# Fitting a Nanobody to a GyrI-like Domain

A surface made largely of aliphatic and aromatic side chains offers a binder few charges to pair with. The binder must match its shape while satisfying any polar backbone groups that become buried. This was the problem posed by a site of helix, strand and loop residues on a GyrI-like domain-containing protein from Methanocrinis.

Target sequence: MSQYEIKIKNVPALRVASLWGKGLPFAVTVPEAYEELAAWMAKKSIPLPSGSPMGLALYYDDPASVPPEEVRFKVAMPVAAETPE

Starting nanobody (VHH), 120 residues: QVQLVETGGGLVQAGGSLRLSCAASGNISGILEMGWFRQAPGKQRELVAAITRGGREFYADSVKGRFTISRDNTKGSVYLQMNSLKPEDTAVYYCAAWVEVAPGLLRAYWGRGTQVTVSS

Backbone model:
């Protein structure tokens, strides 16, 4: 009767370049943070992952509970495992 | 996953009004922010308006006082009332949503867009 199979798997850790961002609306602030991260990566000669940026965004504050200018988030892009700090 | 479908675009004379609707489907409970963007030929896509789950509204300077964004959290829908339309408002209008897809993890979803044409 079950149509699903649930598995627990080990997955490799992901090395990322990351940057703190702040503020709402996410429609403005998230893309701006990615642009700054990409510019930093280019300056450091760190290649972007294959083609288009498929980055991650993590938010750390409830947008409904925190002043809009205070909402914290982080943007991240995968990098090669050998990438220096 | 979230899918977004825009409706309400069309042709209107300068000074007229249109109301755009965006229906979200799929796992809509995680939507934190929705908004409208537009792209005219030869121009970059730009923010028009955004609204948070809590109802806070944001507008581009070029549309303040003429456009109103609103949201129905229970339906995952967002609306854009566009009044006093000008030919420079002519563009494809896209709906977008920022969604919590896992605890603390944010992802953006985009609609296919709807054409708005304002004739002089």
């Amino acid at each position: 009767m079950s149509q699903y199979e649930i598995k627990i798997k080990n997955v490799p850790a992901l090395r990322v370049a990351s940057l703190w961002g702040k503020g709402l609306p996410f429609a403005v602030t998230v893309p701006e943070a990615y642009e700054e991260l990409a510019a930093w990566m280019a300056k450091k000669s760190i290649p972007l992952p294959s083609g288009s940026p498929m980055g991650l965004a993590l938010y750390y504050d409830d947008p409904a509970s925190v002043p809009p200018e205070e909402v914290r988030f982080k943007v991240a892009m995968p990098v090669a495992a050998e990438t220096p700090e | 996953q979230v899918q977004l479908v825009e409706t309400g675009g069309g042709l209107v004379q300068a000074g007229g009004s249109l109301r755009l609707s965006c229906a979200a489907s799929g796992n809509i409970s995680g939507i934190l922010e929705m908004g409208w963007f537009r792209q005219a030929p030869g121009k970059q896509r730009e923010l028009v308006a955004a609204i948070t789950r809590g109802g806070r509204e944001f507008y581009a300077d070029s549309v303040k006082g003429r456009f109103t964004i609103s949201r129905d959290n229970t339906k995952g829908s967002v609306y854009l009332q566009m009044n006093s339309l000008k030919p420079e408002d002519t563009a494809v209008y896209y709906c977008a949503a920022w969604v919590e897809v896992a605890p603390g993890l944010l992802r953006a979803y985009w609609g296919r867009g709807t054409q708005v044409t304002v004739s002089s």

All structures and outcomes were computed, with each effect inferred by comparing predicted interfaces, and none was measured. Each step mutated the working design, meaning the best binder so far. Residues are numbered sequentially along each chain, without an antibody numbering scheme.

## Step 1: E33->L

The complex bearing E33->L was predicted to be looser than the starting one. In the binder's CDR1, E33 had rested against target P25 and F26 and hydrogen-bonded to the backbone of F26 and A27. Leucine cannot form those bonds, which may explain why no reliable binding pose emerged.

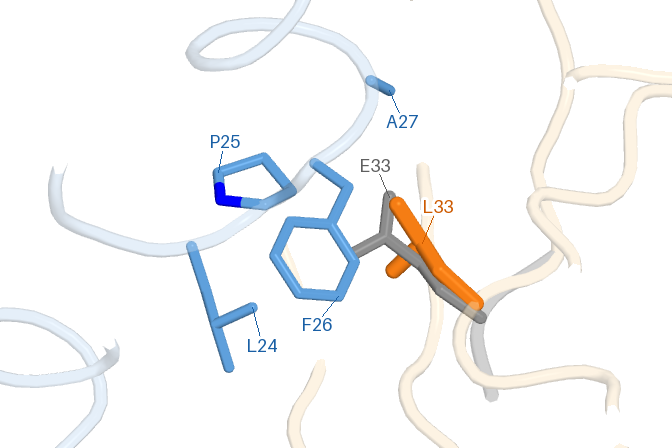
E33->L overlaid on the earlier pose near L24, P25, F26 and A27, with the old side chain gray, the new one orange and target residues blue. These views use one predicted model apiece and draw its polar contacts as dashes; the text counts only contacts that most of the models share.

## Step 2: R56->K

Engineered into CDR2, R56->K roughly preserved predicted binding. Lysine lay against target P68 just as arginine had, suggesting that the guanidinium group contributed nothing special. With no gain, the working design kept R56.

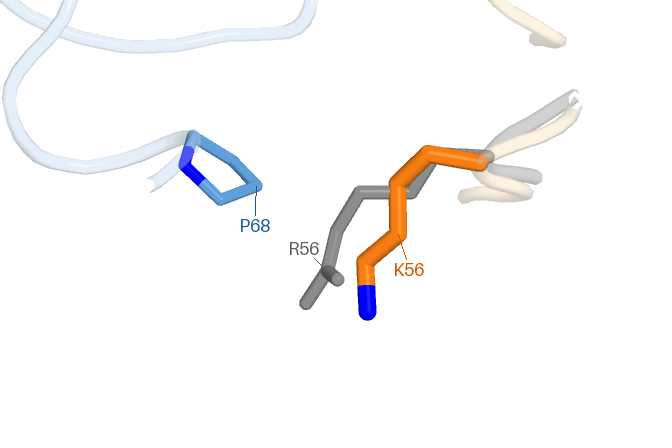
R56->K beside target P68.

## Step 3: E33->R

Carrying E33->R, the binder was expected to engage the target less readily, and its placement became uncertain. A carboxylate can accept hydrogen bonds from backbone NH groups such as those of target F26 and A27. Arginine, a longer and positively charged donor, was probably unable to substitute.

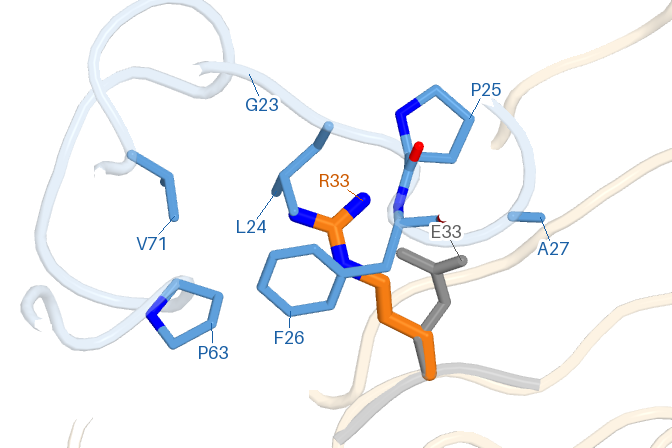
E33->R overlaid on the earlier pose near target L24, P25, F26 and A27.

## Step 4: R56->Y

For R56->Y, the computed verdict was favorable. Tyrosine retained the contact with target P68 and also reached L24. An aromatic ring plausibly suited these nonpolar neighbors better than the flexible, charged chains of arginine or lysine. Y56 entered the working design.

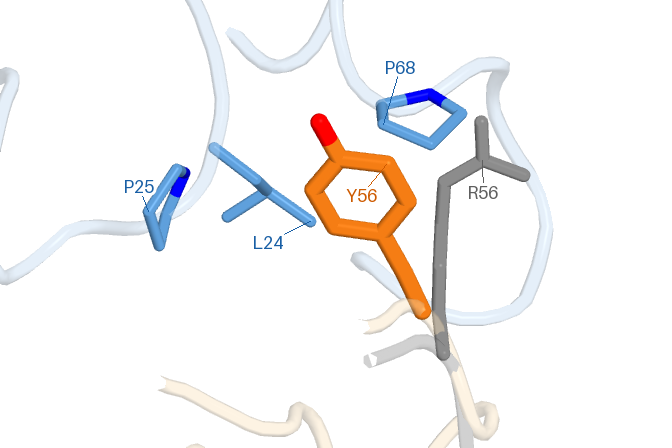
R56->Y with target L24, P25 and P68.

## Step 5: L106->P

Predicted binding after L106->P was much weaker. In CDR3, L106 had touched target F26, A57 and Y59, while its backbone hydrogen-bonded to that of A57. Proline lacks an amide hydrogen and constrains the chain, so it may have disrupted this strand pairing. The variant could not be positioned reliably.

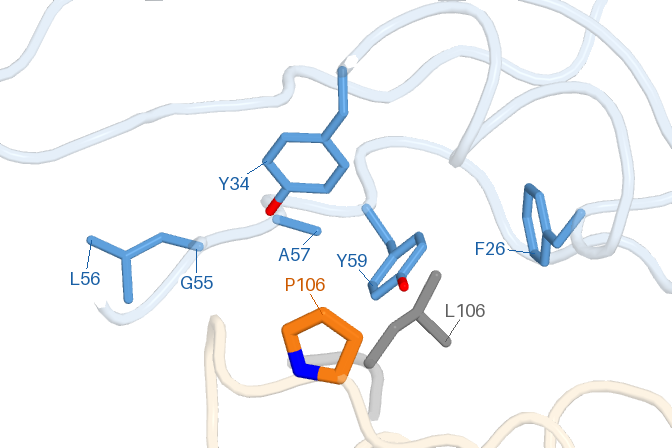
L106->P near target F26, A57 and Y59.

## Step 6: F58->L

The model estimated that F58->L diminished binding. The binder's F58, in CDR2, had covered target P25 and V28, whereas the leucine variant had no dependable pose. Hydrophobicity alone seemed insufficient, perhaps because a flat ring fitted better against proline.

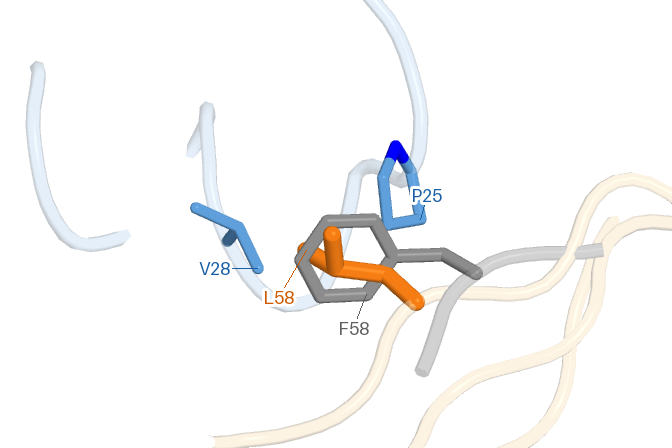
F58->L beside target P25 and V28.

## Step 7: A50->Y

With A50->Y, the modelled complex was looser than that of the working design. The methyl group of A50, in CDR2, had sat against target P25. No convincing arrangement was found with tyrosine, which may have been too bulky for the space.

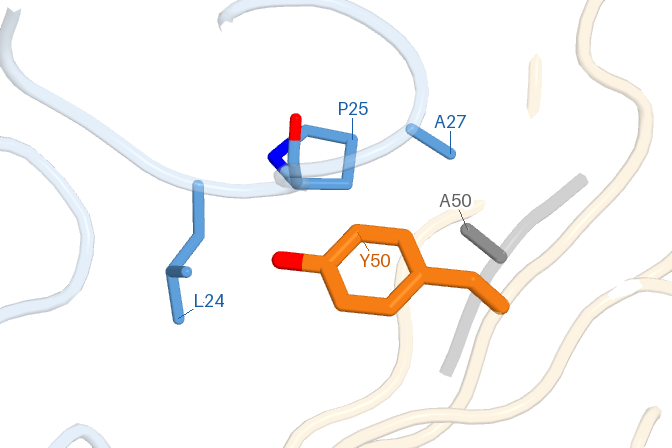
A50->Y near target L24, P25 and A27.

## Step 8: L32->Y

Introduced into CDR1, L32->Y loosened predicted binding. Leucine had touched target Y59; tyrosine kept that contact, added a hydrogen bond to it and reached P63. Elsewhere, binder W98 gained target V30 and G55, and binder R107 gained L56, but binder L106 lost its packing against A57. That loss may have mattered, although the contacts did not clearly explain the decline.

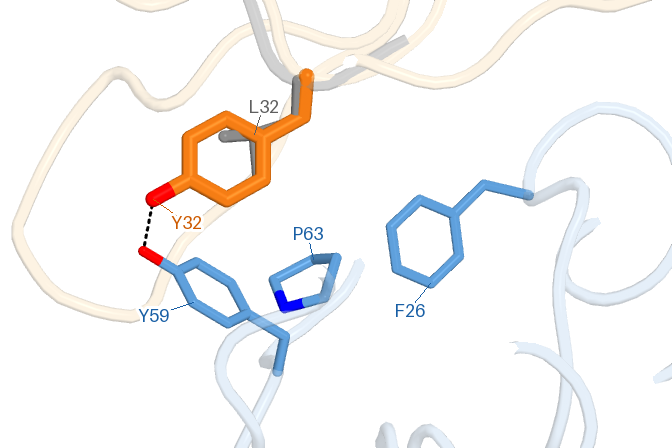
L32->Y with target F26, Y59 and P63.

## Step 9: E33->R

When E33->R was tried in the design containing Y56, the binder was predicted to bind far less readily. Again no trustworthy pose remained. Tyrosine at 56 apparently could not compensate for removing the glutamate's bonds to the target backbone at F26 and A27.

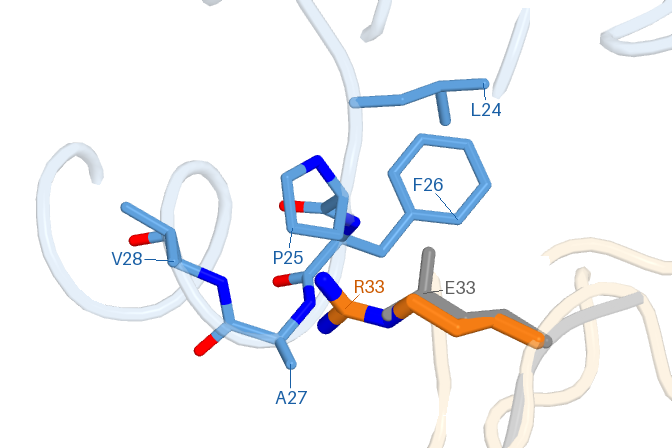
E33->R overlaid on the earlier pose near target P25, F26, A27 and V28.

## Step 10: L106->Y

For L106->Y, the prediction was strongly unfavorable, and the binder's position was left unresolved. Unlike proline, tyrosine could in principle still pair with the backbone of target A57. The likelier difficulty was fitting a large, rigid phenol where leucine had nestled between target F26 and Y59.

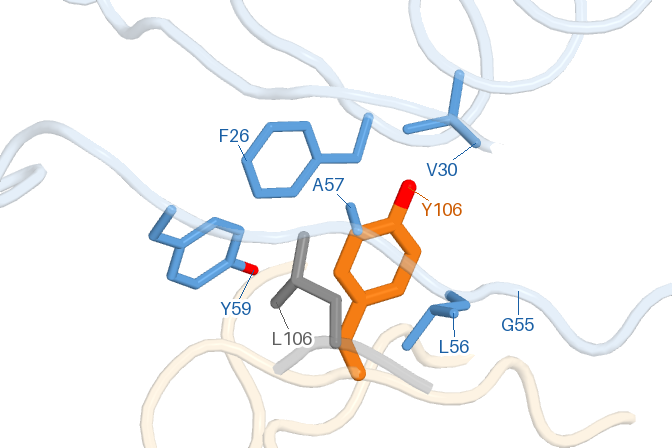
L106->Y near target F26, V30, A57 and Y59.

## Step 11: A50->S

Computed binding after A50->S was weaker, with no well-defined pose. Serine is only slightly larger than alanine, but it would bring a hydroxyl to the nonpolar ring of target P25. Together with the tyrosine result, this suggested a position suited to a side chain both small and nonpolar.

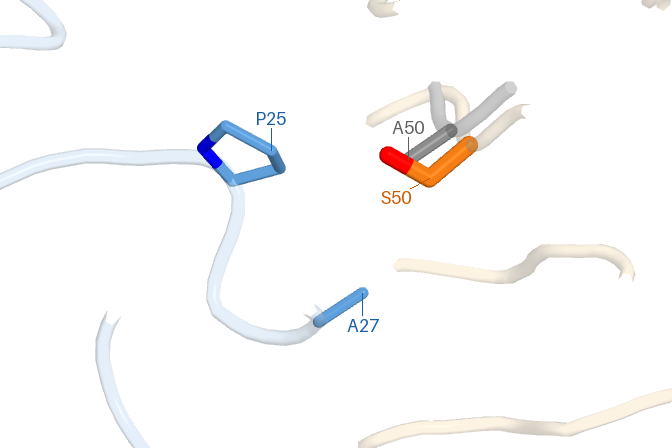
A50->S near target P25 and A27.

## Step 12: E100->R

By the model's estimate, E100->R reduced binding. In CDR3, E100 had leaned on target Y59 and hydrogen-bonded to it. Arginine made no persistent target contact, and binder L105 lost touch with target L58. The carboxylate probably served as an acceptor for the tyrosine hydroxyl and helped seat the loop.

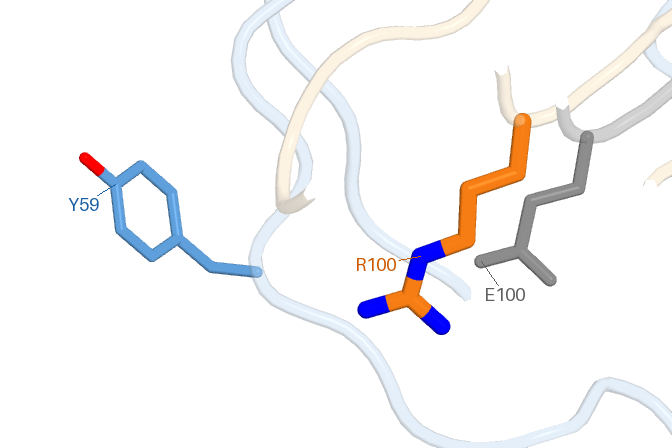
E100->R beside target Y59.

## Step 13: F58->Y

The complex containing F58->Y was expected to be less tight than that of the working design. Tyrosine met the same target residues, P25 and V28, so the contacts offered no explanation. Burying the added hydroxyl may have been costly. Neither replacement at binder position 58 had matched phenylalanine.

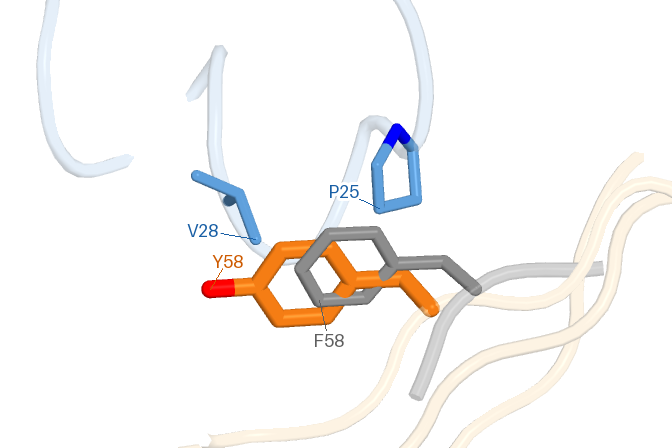
F58->Y with target P25 and V28.

## Step 14: L32->V

Placed in the working design, L32->V weakened predicted binding and left the pose in doubt. The shorter, beta-branched valine may have failed to reach target Y59 as leucine had. Since tyrosine had also fared worse, leucine's intermediate size appeared to fit best.

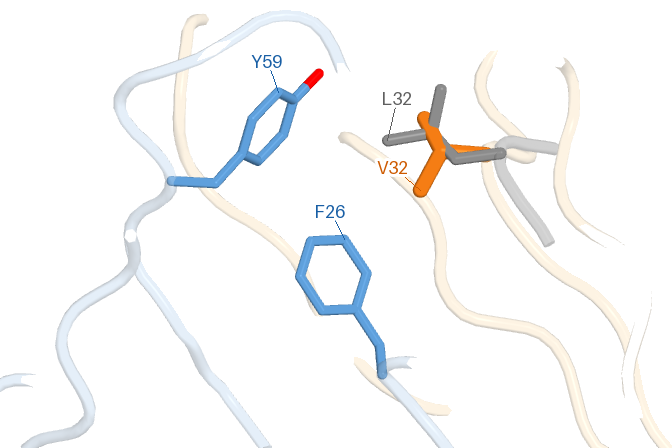
L32->V near target F26 and Y59.

## Step 15: L106->V

Bearing L106->V, the binder was predicted to bind about as before. Valine kept the contacts with target F26, A57 and Y59, including the backbone bond to A57. Binder R107 gained contact with target L56, and binder A108 touched G55 and bonded to its backbone. These additions brought no clear advantage, so L106 stayed, but a smaller aliphatic residue seemed tolerable.

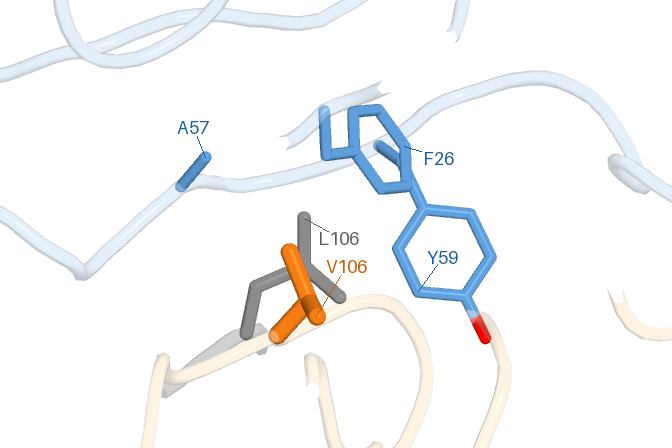
L106->V with target F26, A57 and Y59.

## Step 16: G104->R

For G104->R in CDR3, the modelled verdict was strongly favorable. Glycine had offered only a main-chain hydrogen bond to target Y59. Arginine kept it, added a side-chain bond to the Y59 backbone, and lay against target L58 and Y60, while binder L105 lost contact with L58. Its long side chain probably helped by covering surface that glycine could not reach. R104 joined Y56 in the working design.

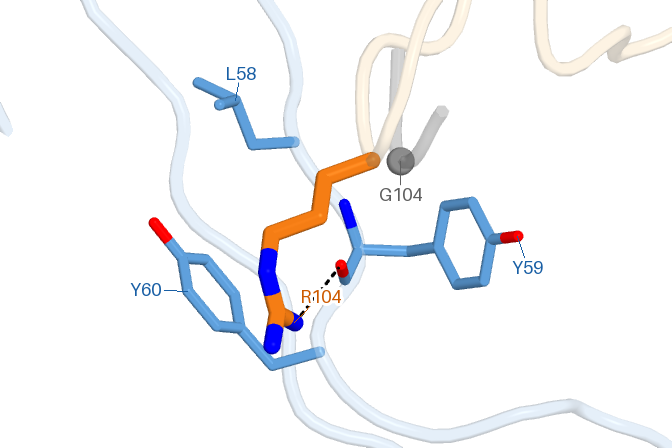
G104->R with target L58, Y59 and Y60.

## Step 17: L106->M

Predicted binding after L106->M was stronger, and the mutation was retained. Methionine preserved leucine's contacts with target F26, A57 and Y59 and the backbone bond to A57. Binder W98 exchanged target A27 for V30, G55 and L56, while binder R104 gave up its L58 contact and its side-chain bond to Y59. The flexible, unbranched methionine may have let CDR3 settle better, although the contacts did not single out a cause.

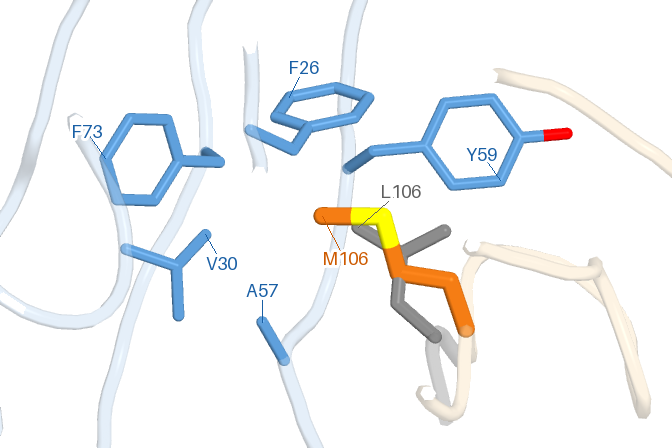
L106->M with target F26, V30, A57, Y59 and F73.

## Step 18: E33->I

The model estimated that E33->I sharply diminished binding, and it yielded no credible pose. Like leucine, isoleucine could not hydrogen-bond to the backbone of target F26 and A27. Every replacement of E33 had fared worse, consistent with a need for an acceptor there.

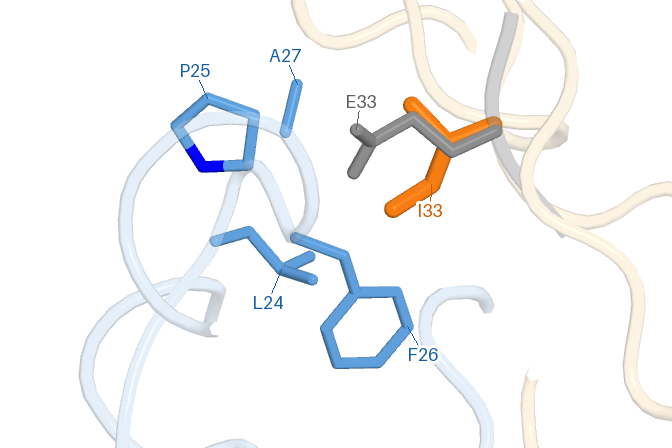
E33->I overlaid on the earlier pose near target L24, P25, F26 and A27.

## The resulting design

The best design combined R56->Y, G104->R and L106->M. It was predicted to bind far better than the starting nanobody, although confidence in its modelled interface was only moderate.

Final sequence: QVQLVETGGGLVQAGGSLRLSCAASGNISGILEMGWFRQAPGKQRELVAAITRGGYEFYADSVKGRFTISRDNTKGSVYLQMNSLKPEDTAVYYCAAWVEVAPRLMRAYWGRGTQVTVSS

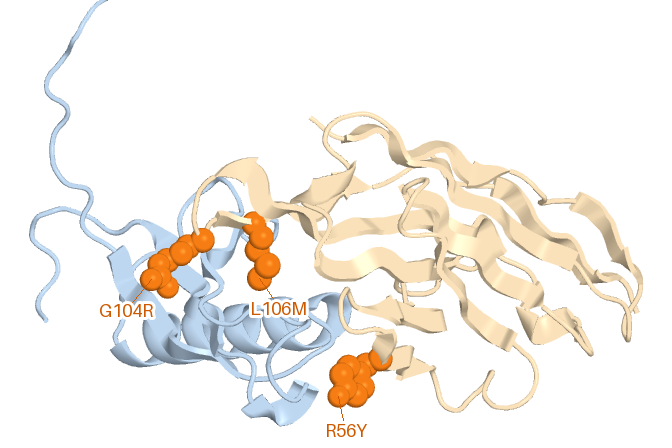
The whole final complex, with the target pale blue, the binder pale orange and the side chains that differ from the start as orange spheres.

## What this target wants from a binder

The predictions favored a binder that gripped two stretches of the target. At L24 to A27, they favored glutamate at binder position 33 to bond with the backbone. Around it, small nonpolar A50 and aromatic F58 covered target P25, while the ring of Y56 met P68.

Along target G55 to Y60, they favored CDR3 backbone pairing through binder positions 104, 106 and 108. Arginine at 104 reached target Y60, and flexible, hydrophobic methionine did best at 106, between F26 and Y59. Binder L32 and E100 supplied a medium-sized aliphatic group and a hydrogen-bond partner for target Y59. Binder W98 also made broad contact, but was never varied.

The predictions argued against aliphatic or positive residues at binder position 33, arginine at 100, proline or tyrosine at 106, added hydroxyls at 50 or 58, and smaller or larger substitutes for L32 and F58. Extra contacts alone did not ensure a better prediction. The favored designs improved nonpolar fit while keeping the target's backbone paired.